Changing a nanobody against a DUF5082 domain-containing protein

The target, a DUF5082 domain-containing protein: MTEKELLLRHSALIVKDLFKSLNTVVNKYYKFSDTSYKSEVGTSQYWKSVAGMEQMQLEIEQLLEQLKAMDEITNWNSKLHQDRYKFVEKYSEILTRYEEWEQW

The starting nanobody, numbered sequentially along its chain: QVQLQESGGGLEQPGGSLRLSCATSGVTLYIINMGWYRQAPGKQRELVATFFGPNRIRYADFVEGRFTISRDNAKNTVYLQMNGLRPEDTAVYYCHALAQSLSKKKMGDYWGQGTQVTVSS

The two are predicted to dock like this:
């Protein structure tokens, strides 16, 4: 087995684990969202749930950056590309870029 | 500086209707949740109706189908149609948003200054 073939095998396992982690973090994001929905704004429970949502967004972004880096290593096949595209499309409401538009 | 601007409050008779509006002005944010709270004199602020994300709406039990929340995404505006008004609906109505800025990646709560709704018998 060549070094390239071994790297591709390991890379495929890493990609699988990254998608599993993504799904776990998305589920946690929506759990925090549900808690914020059930909590009164301004309470400690509300603030903790909002902080949880923020943390899950950061973890999703980090996992997606790791997955994007795997494109360069694996020379992405059509299956892996489709799975990433489907994830981004399905969860676009969590993944939308956020911009602060400064007004003078 | 994010500003939420309420309008549409006023004086009504029992059974009457009002439509409240809340628009975002100043710095543009990504809105996570947006809706309405109210506070009567001597009482705690309470939820009236709010969007939670793109598809979920929560109404307080006291609304009893009389109020309807809606939005116009093109205008970043949320409305509260208030029908069947009762004297106990008298309160200052506040617009609230949970929103996030890209530059800070922080979610924050934003409140308008409020609009007075008075329902007198």
């Amino acid at each position: 087995m060549t070094e390239k073939e071994l790297l591709l095998r390991h890379s495929a396992l890493i990609v699988k684990d990254l998608f599993k982690s993504l799904n776990t973090v998305v589920n946690k994001y929506y759990k925090f969202s549900d808690t914020s929905y059930k909590s009164e704004v301004g309470t400690s429970q509300y603030w903790k749930s909002v902080a949880g949502m923020e943390q899950m967004q950061l973890e999703i972004e980090q996992l997606l950056e790791q997955l994007k880096a795997m494109d360069e290593i694996t020379n992405w096949n059509s299956k892996l590309h489709q799975d990433r595209y489907k994830f981004v499309e399905k969860y676009s409401e969590i993944l939308t870029r956020y911009e602060e538009w400064e007004q003078w | 500086q994010v500003q939420l601007q309420e309008s549409g409050g006023g004086l009504e008779q029992p059974g009457g209707s009002l439509r409240l509006s809340c628009a975002t002005s100043g710095v543009t944010l990504y809105i996570i949740n947006m809706g309405w709270y109210r506070q009567a004199p001597g009482k705690q602020r309470e939820l009236v109706a709010t969007f939670f994300g793109p598809n979920r709406i929560r109404y307080a039990d006291f609304v009893e189908g009389r109020f309807t929340i809606s939005r116009d995404n093109a205008k970043n505006t949320v409305y509260l149609q208030m029908n069947g008004l009762r004297p106990e609906d008298t309160a200052v109505y506040y617009c609230h948003a949970l929103a996030q800025s890209l530059s800070k990646k922080k979610m924050g709560d934003y409140w308008g200054q409020g609009t007075q709704v008075t329902v007198s018998s």

Nothing was measured here; all structures and outcomes are computed predictions.

The first step, G53Q+S103G, brought a predicted gain in affinity. The starting nanobody had no reliable placement on the target. Now its Gln53, in CDR2, lay against target Tyr29 and Glu93, hydrogen bonding to the tyrosine and the glutamate's backbone. Gly103 in CDR3 made no lasting contact, which suggests that the glutamine mattered more. This variant became the template.

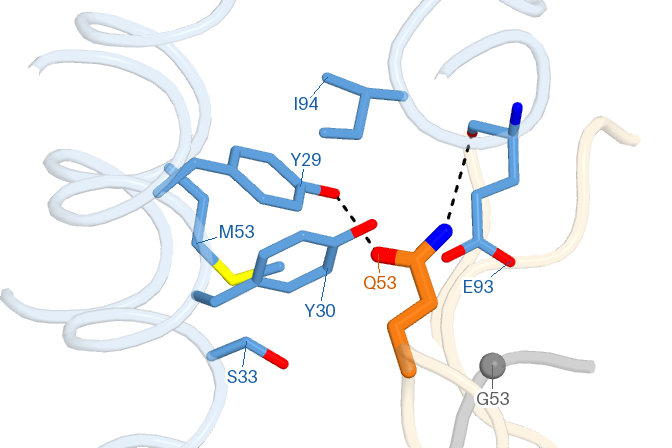
G53Q near target Tyr29 and Glu93, with the old side chain gray, the new one orange and target residues blue. Dashes in these pictures mark polar contacts in a single prediction; the text counts only contacts that most of the models share.

Predicted binding by I32N+Q53L+M107F far surpassed the template's. In CDR1, Ile32 had only grazed target Tyr29 and Met53, whereas Asn32 rested on both and hydrogen bonded to Tyr29 and Ser33. Leu53 gave up the glutamine's bonds, settling against target Tyr30 and Glu93 with its backbone bonded to Ser33. In CDR3, Phe107 kept methionine's contacts with target Val50, Met53 and Glu54 and added Gln57. Polar pairing and greasy packing may both have helped, and all three changes entered the template.

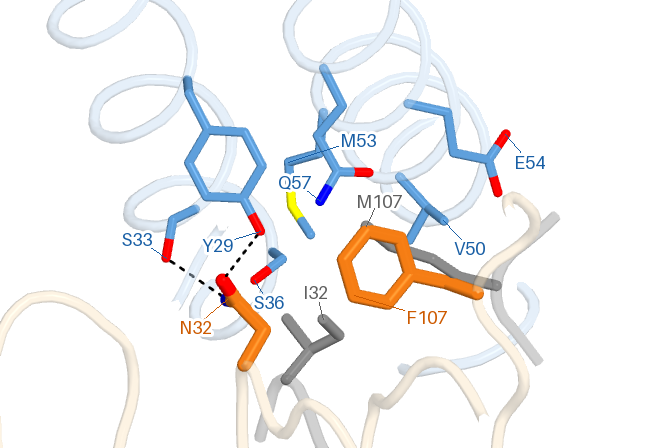
M107F and I32N beside target Tyr29, Ser33, Val50, Met53 and Glu54.

With L53F+K105N, modelled affinity fell. Phe53 kept leucine's packing partners but lost the backbone bond to target Ser33. Asn105 bonded to target Gln57 and the Glu54 backbone, which lysine had only brushed, yet the binder's Asn32 and Asn33 lost their bonds to target Ser33 and Ser36. Perhaps the bulkier ring nudged CDR1 out of register. The template stood.

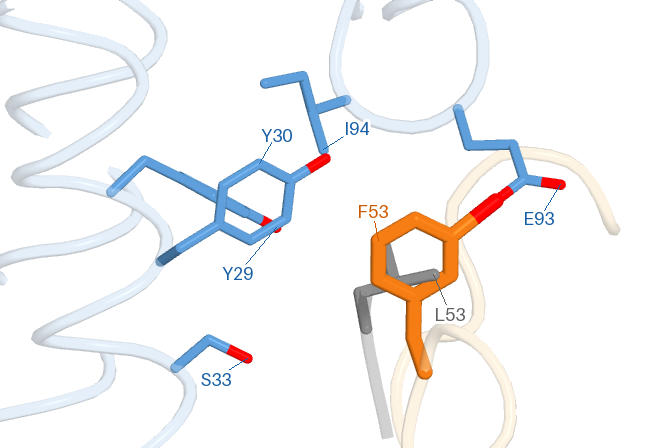
L53F near target Tyr30, Ser33 and Glu93.

For Y30G+N33Y+R58P, predicted affinity was much lower, and no dependable complex emerged. In the template, the binder's Tyr30 lay on target Thr96, Asn33 bonded to target Ser36, and Arg58 in CDR2 leaned on target Tyr37. Glycine removes a ring, tyrosine could crowd a small polar site, and proline restricts the backbone, so any could have been responsible.

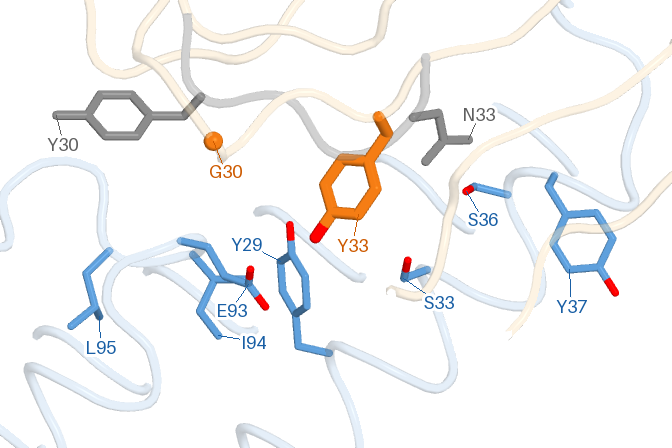
N33Y and Y30G overlaid on the earlier pose, near target Ser33, Ser36 and Leu95.

Modelled engagement waned sharply with N32S+R58Y+D109P, leaving the binder's position uncertain. Serine may be too short to bridge target Tyr29 and Ser33 as Asn32 did, and proline cannot reproduce the hydrogen bond from Asp109 in CDR3 to target Tyr46. Arg58, the partner of target Tyr37, was replaced as well.

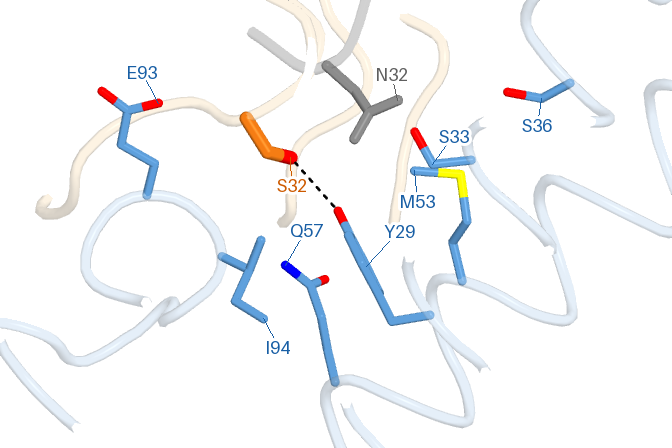
N32S near target Tyr29, Ser33 and Met53.

F52V+L98S was flagged for a large predicted loss of affinity and found no convincing fit. Phe52 in CDR2 had spread across target Ser33, Asp34 and Tyr37, while Leu98 in CDR3 covered target Tyr46 and Val50. Both replacements were smaller, and probably left these helical surfaces poorly covered.

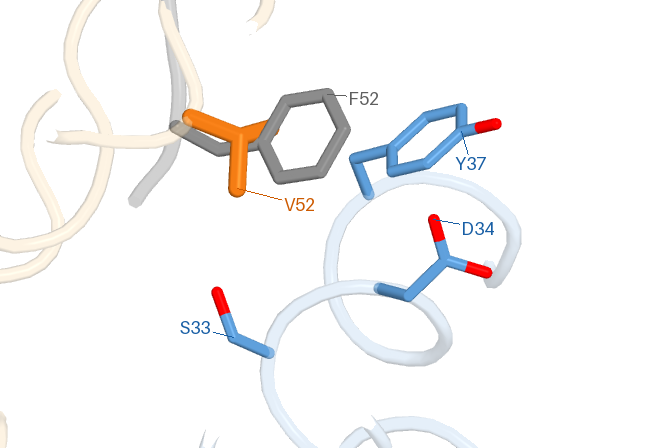
F52V overlaid on the earlier pose, beside target Ser33, Asp34 and Tyr37.

Predicted binding by T28D+N33E+P54G trailed far behind the template's, with no settled orientation. The binder's Thr28 had no stable contact to lose. However, glutamate put a longer, charged side chain where Asn33 met target Ser36, and glycine removed the rigid Pro54 ring from target Tyr30, possibly loosening CDR2.

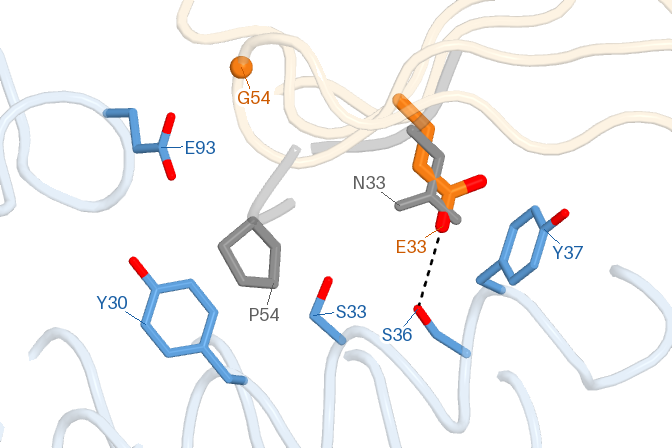
N33E and P54G near target Tyr30, Ser36 and Tyr37.

T50I+L53I+K106I cost a great deal of modelled affinity, and the complex became unreliable. The binder's Thr50 had only skimmed target Tyr37, but Lys106 formed a salt bridge with target Glu54 that isoleucine cannot make. Isoleucine also branches closer to the backbone than Leu53, which may have suited the site by target Tyr30 less well.

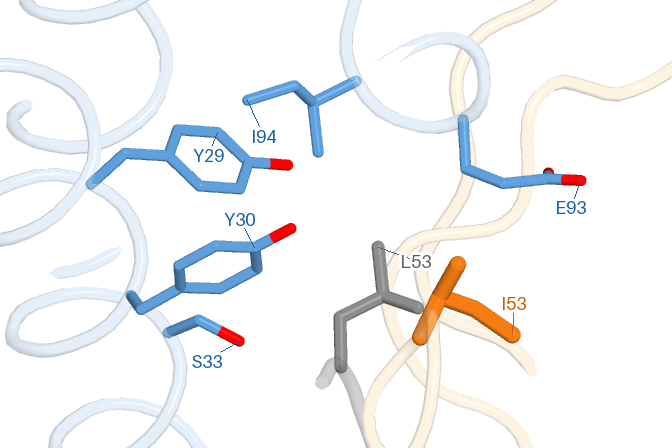
L53I beside target Tyr30, Ser33 and Glu93.

For N32M+R58W+F107V, expected affinity was far lower, with no trustworthy placement. Methionine lacks the amide through which Asn32 bonded to target Tyr29 and Ser33, and valine probably could not span the patch that Phe107 covered. Tryptophan's effect beside target Tyr37 could not be separated from these.

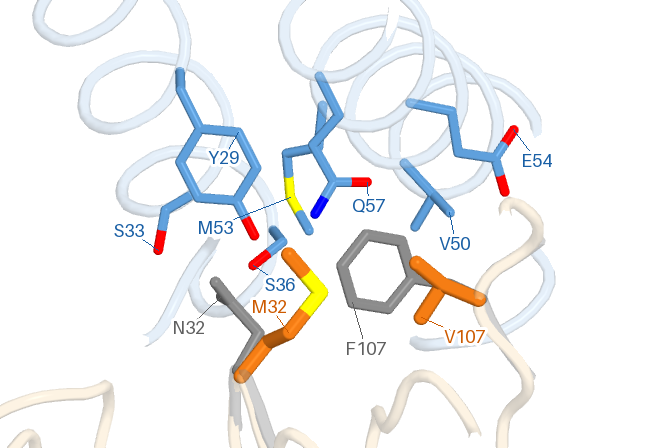
F107V and N32M overlaid on the earlier pose, near target Tyr29, Ser33, Val50 and Met53.

Predicted engagement faded greatly with N32K+P54T+R58L, and the model could not position the binder with confidence. Lysine brought length and charge to Asn32's neutral hydrogen bonding site. The other changes replaced the binder residues resting on target Tyr30 and Tyr37, so several supports may have gone together.

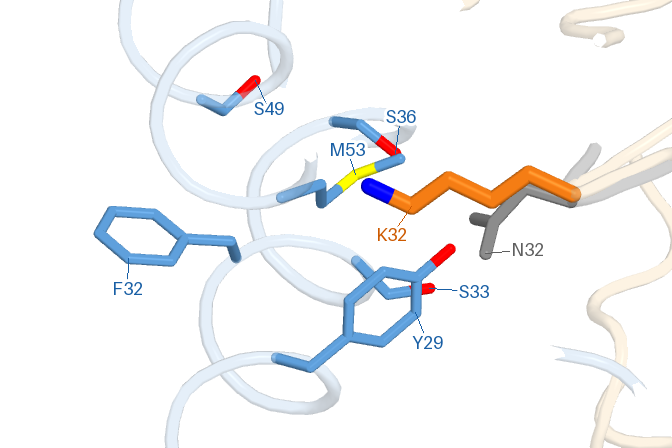
N32K overlaid on the earlier pose, near target Tyr29, Ser33 and Met53.

F52Y+F107I drew a prediction of much weaker binding, without a credible complex. Both changes look conservative. Still, tyrosine adds a hydroxyl that must be accommodated around target Ser33, Asp34 and Tyr37, and isoleucine offers less reach than phenylalanine across target Val50 and Met53. Shape may matter here as much as hydrophobicity.

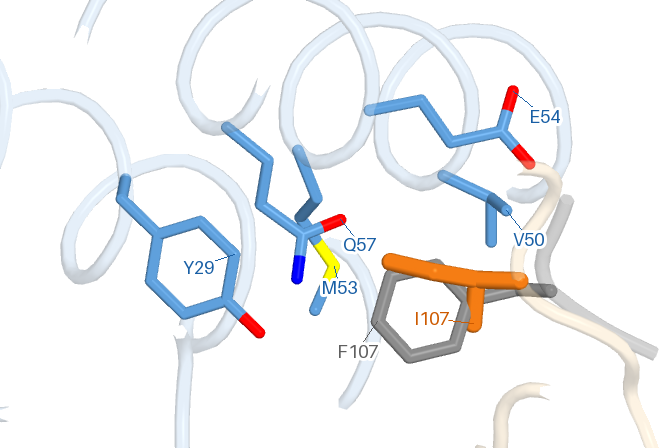
F107I beside target Val50, Met53 and Glu54.

Predicted binding by R56K+K105M+K106R exceeded the template's. Where Lys105 had made glancing contacts, Met105 lay along target Gln57, Leu58 and Glu61, a plausible home for a flexible, nonpolar chain. Arg106 preserved the salt bridge to target Glu54, while Lys56 in CDR2 gave up only a faint touch on target Asp34. The backbones of the binder's Gly103 and Lys104 gained hydrogen bonds to target Thr96, though Asn32 slipped off target Met53. Better seating of CDR3 probably explained the gain, and this became the template.

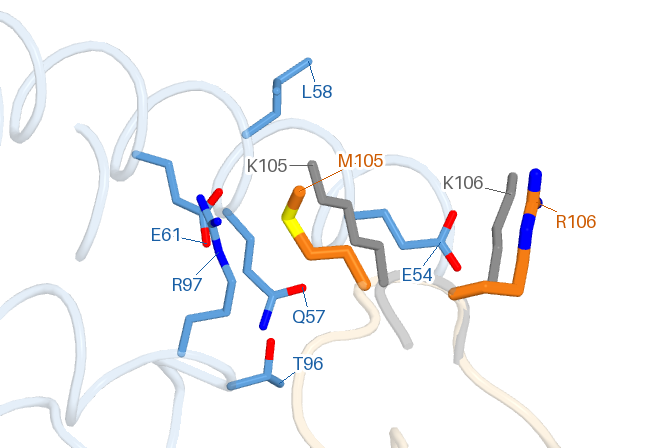
K105M and K106R near target Glu54, Gln57, Leu58 and Glu61.

With Y30L+R58L+F107N, modelled affinity dropped steeply and the binding arrangement was unresolved. In the new template, the binder's Tyr30 lay across target loop residues Glu93, Leu95 and Thr96, and Arg58 hydrogen bonded to target Tyr37. Leucine might cover less of that loop and could not supply arginine's bond, while asparagine seemed a poor match for Phe107's greasy patch.

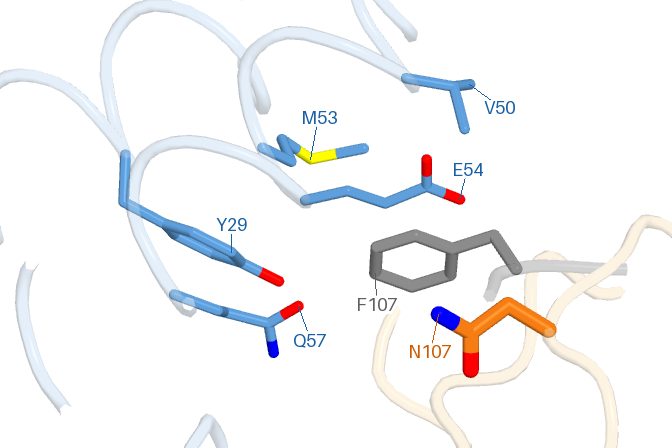
F107N overlaid on the earlier pose, near target Val50, Met53 and Glu54.

For N32S+N33M+M105P, computed affinity was far lower, and no reliable fit appeared. Both CDR1 amides were gone, putting their bonds to target Tyr29, Ser33 and Ser36 at risk. Proline also shortened the side chain that had reached target Leu58 and may have bent CDR3.

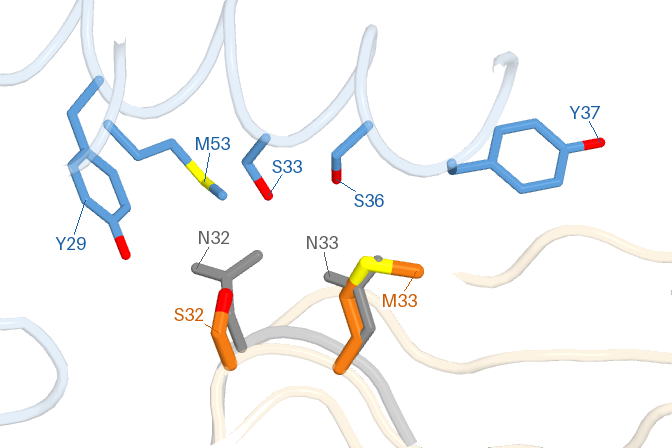
N32S and N33M overlaid on the earlier pose, near target Tyr29, Ser33 and Ser36.

Modelled engagement weakened greatly with R58N+L98F+L102I, leaving the placement in doubt. Asparagine may not reach target Tyr37 as Arg58 did, and phenylalanine could overfill Leu98's spot against target Tyr46 and Val50. The binder's Leu102 had only brushed target Thr96, making it a less obvious cause.

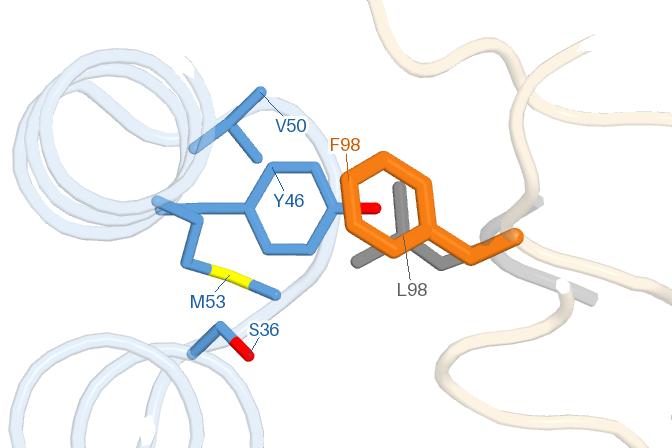
L98F beside target Tyr46, Val50 and Met53.

Y30P+L53V+F107Y was flagged for a large loss of predicted affinity. Tyr107 added hydrogen bonds to target Tyr29 and Gln57, but Pro30 kept just a trace of contact with target Glu93, and Val53 lost the backbone bond to target Ser33. The binder's Gln100, Gly103 and Lys104 all let go of target Thr96, although Met105 reached it. The new bonds apparently could not offset a looser hold on the target's loop.

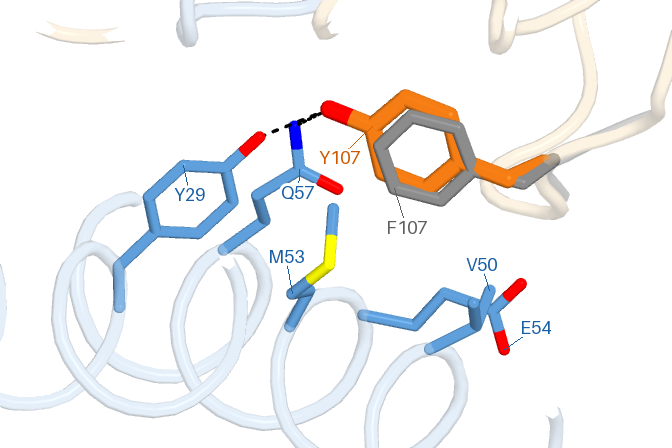
F107Y near target Tyr29, Met53 and Gln57.

Predicted binding by N32V+F52N+S101I fell far short of the template's. Val32 touched target Met53 but lost asparagine's hydrogen bonds, and the binder's Asn33 released target Ser36. Asn52 bonded to target Ser33 while giving up Asp34, and Ile101 lost serine's light touch on target Thr96. CDR2 made new contacts with target Tyr37, seemingly too little to replace the CDR1 network.

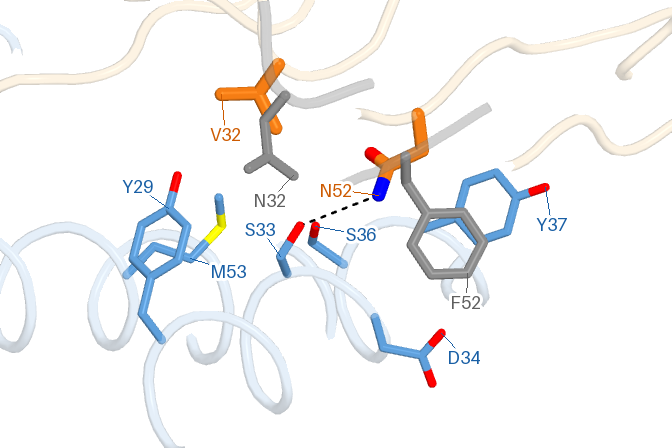
N32V and F52N near target Tyr29, Ser33, Asp34 and Tyr37.

The best design was therefore the template carrying I32N+G53L+R56K+S103G+K105M+K106R+M107F. Its predicted binding was far better than the start's, with moderate confidence in the modelled interface.

Its sequence: QVQLQESGGGLEQPGGSLRLSCATSGVTLYINNMGWYRQAPGKQRELVATFFLPNKIRYADFVEGRFTISRDNAKNTVYLQMNGLRPEDTAVYYCHALAQSLGKMRFGDYWGQGTQVTVSS

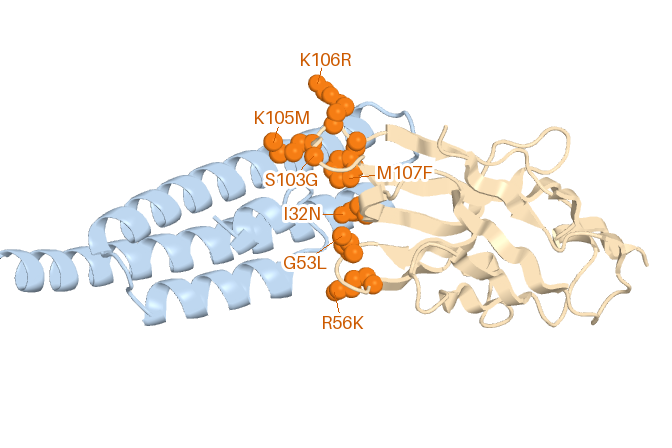
The final complex, with the target pale blue, the binder pale orange and side chains that differ from the start as orange spheres.

Every step changed several residues, so what this target wants remains an inference. The predictions favored compact amides on the binder, Asn32 and Asn33, facing target Tyr29, Ser33 and Ser36. Around them they favored the binder's Tyr30 on the target's loop, Phe52 and Arg58 against target Tyr37, and Leu53 and Pro54 against target Tyr30.

In CDR3, they favored nonpolar side chains of the right size: Leu98 on target Tyr46 and Val50, Phe107 on Val50 and Met53, and Met105 along Leu58. These were joined by a positive charge at binder position 106 for target Glu54, Asp109 bonding to target Tyr46, and backbone bonds to target Thr96. The predictions argued against replacing the CDR1 asparagines or Arg58, shrinking the aromatic residues, putting valine or isoleucine at binder positions 53 and 107, and adding prolines at contact sites.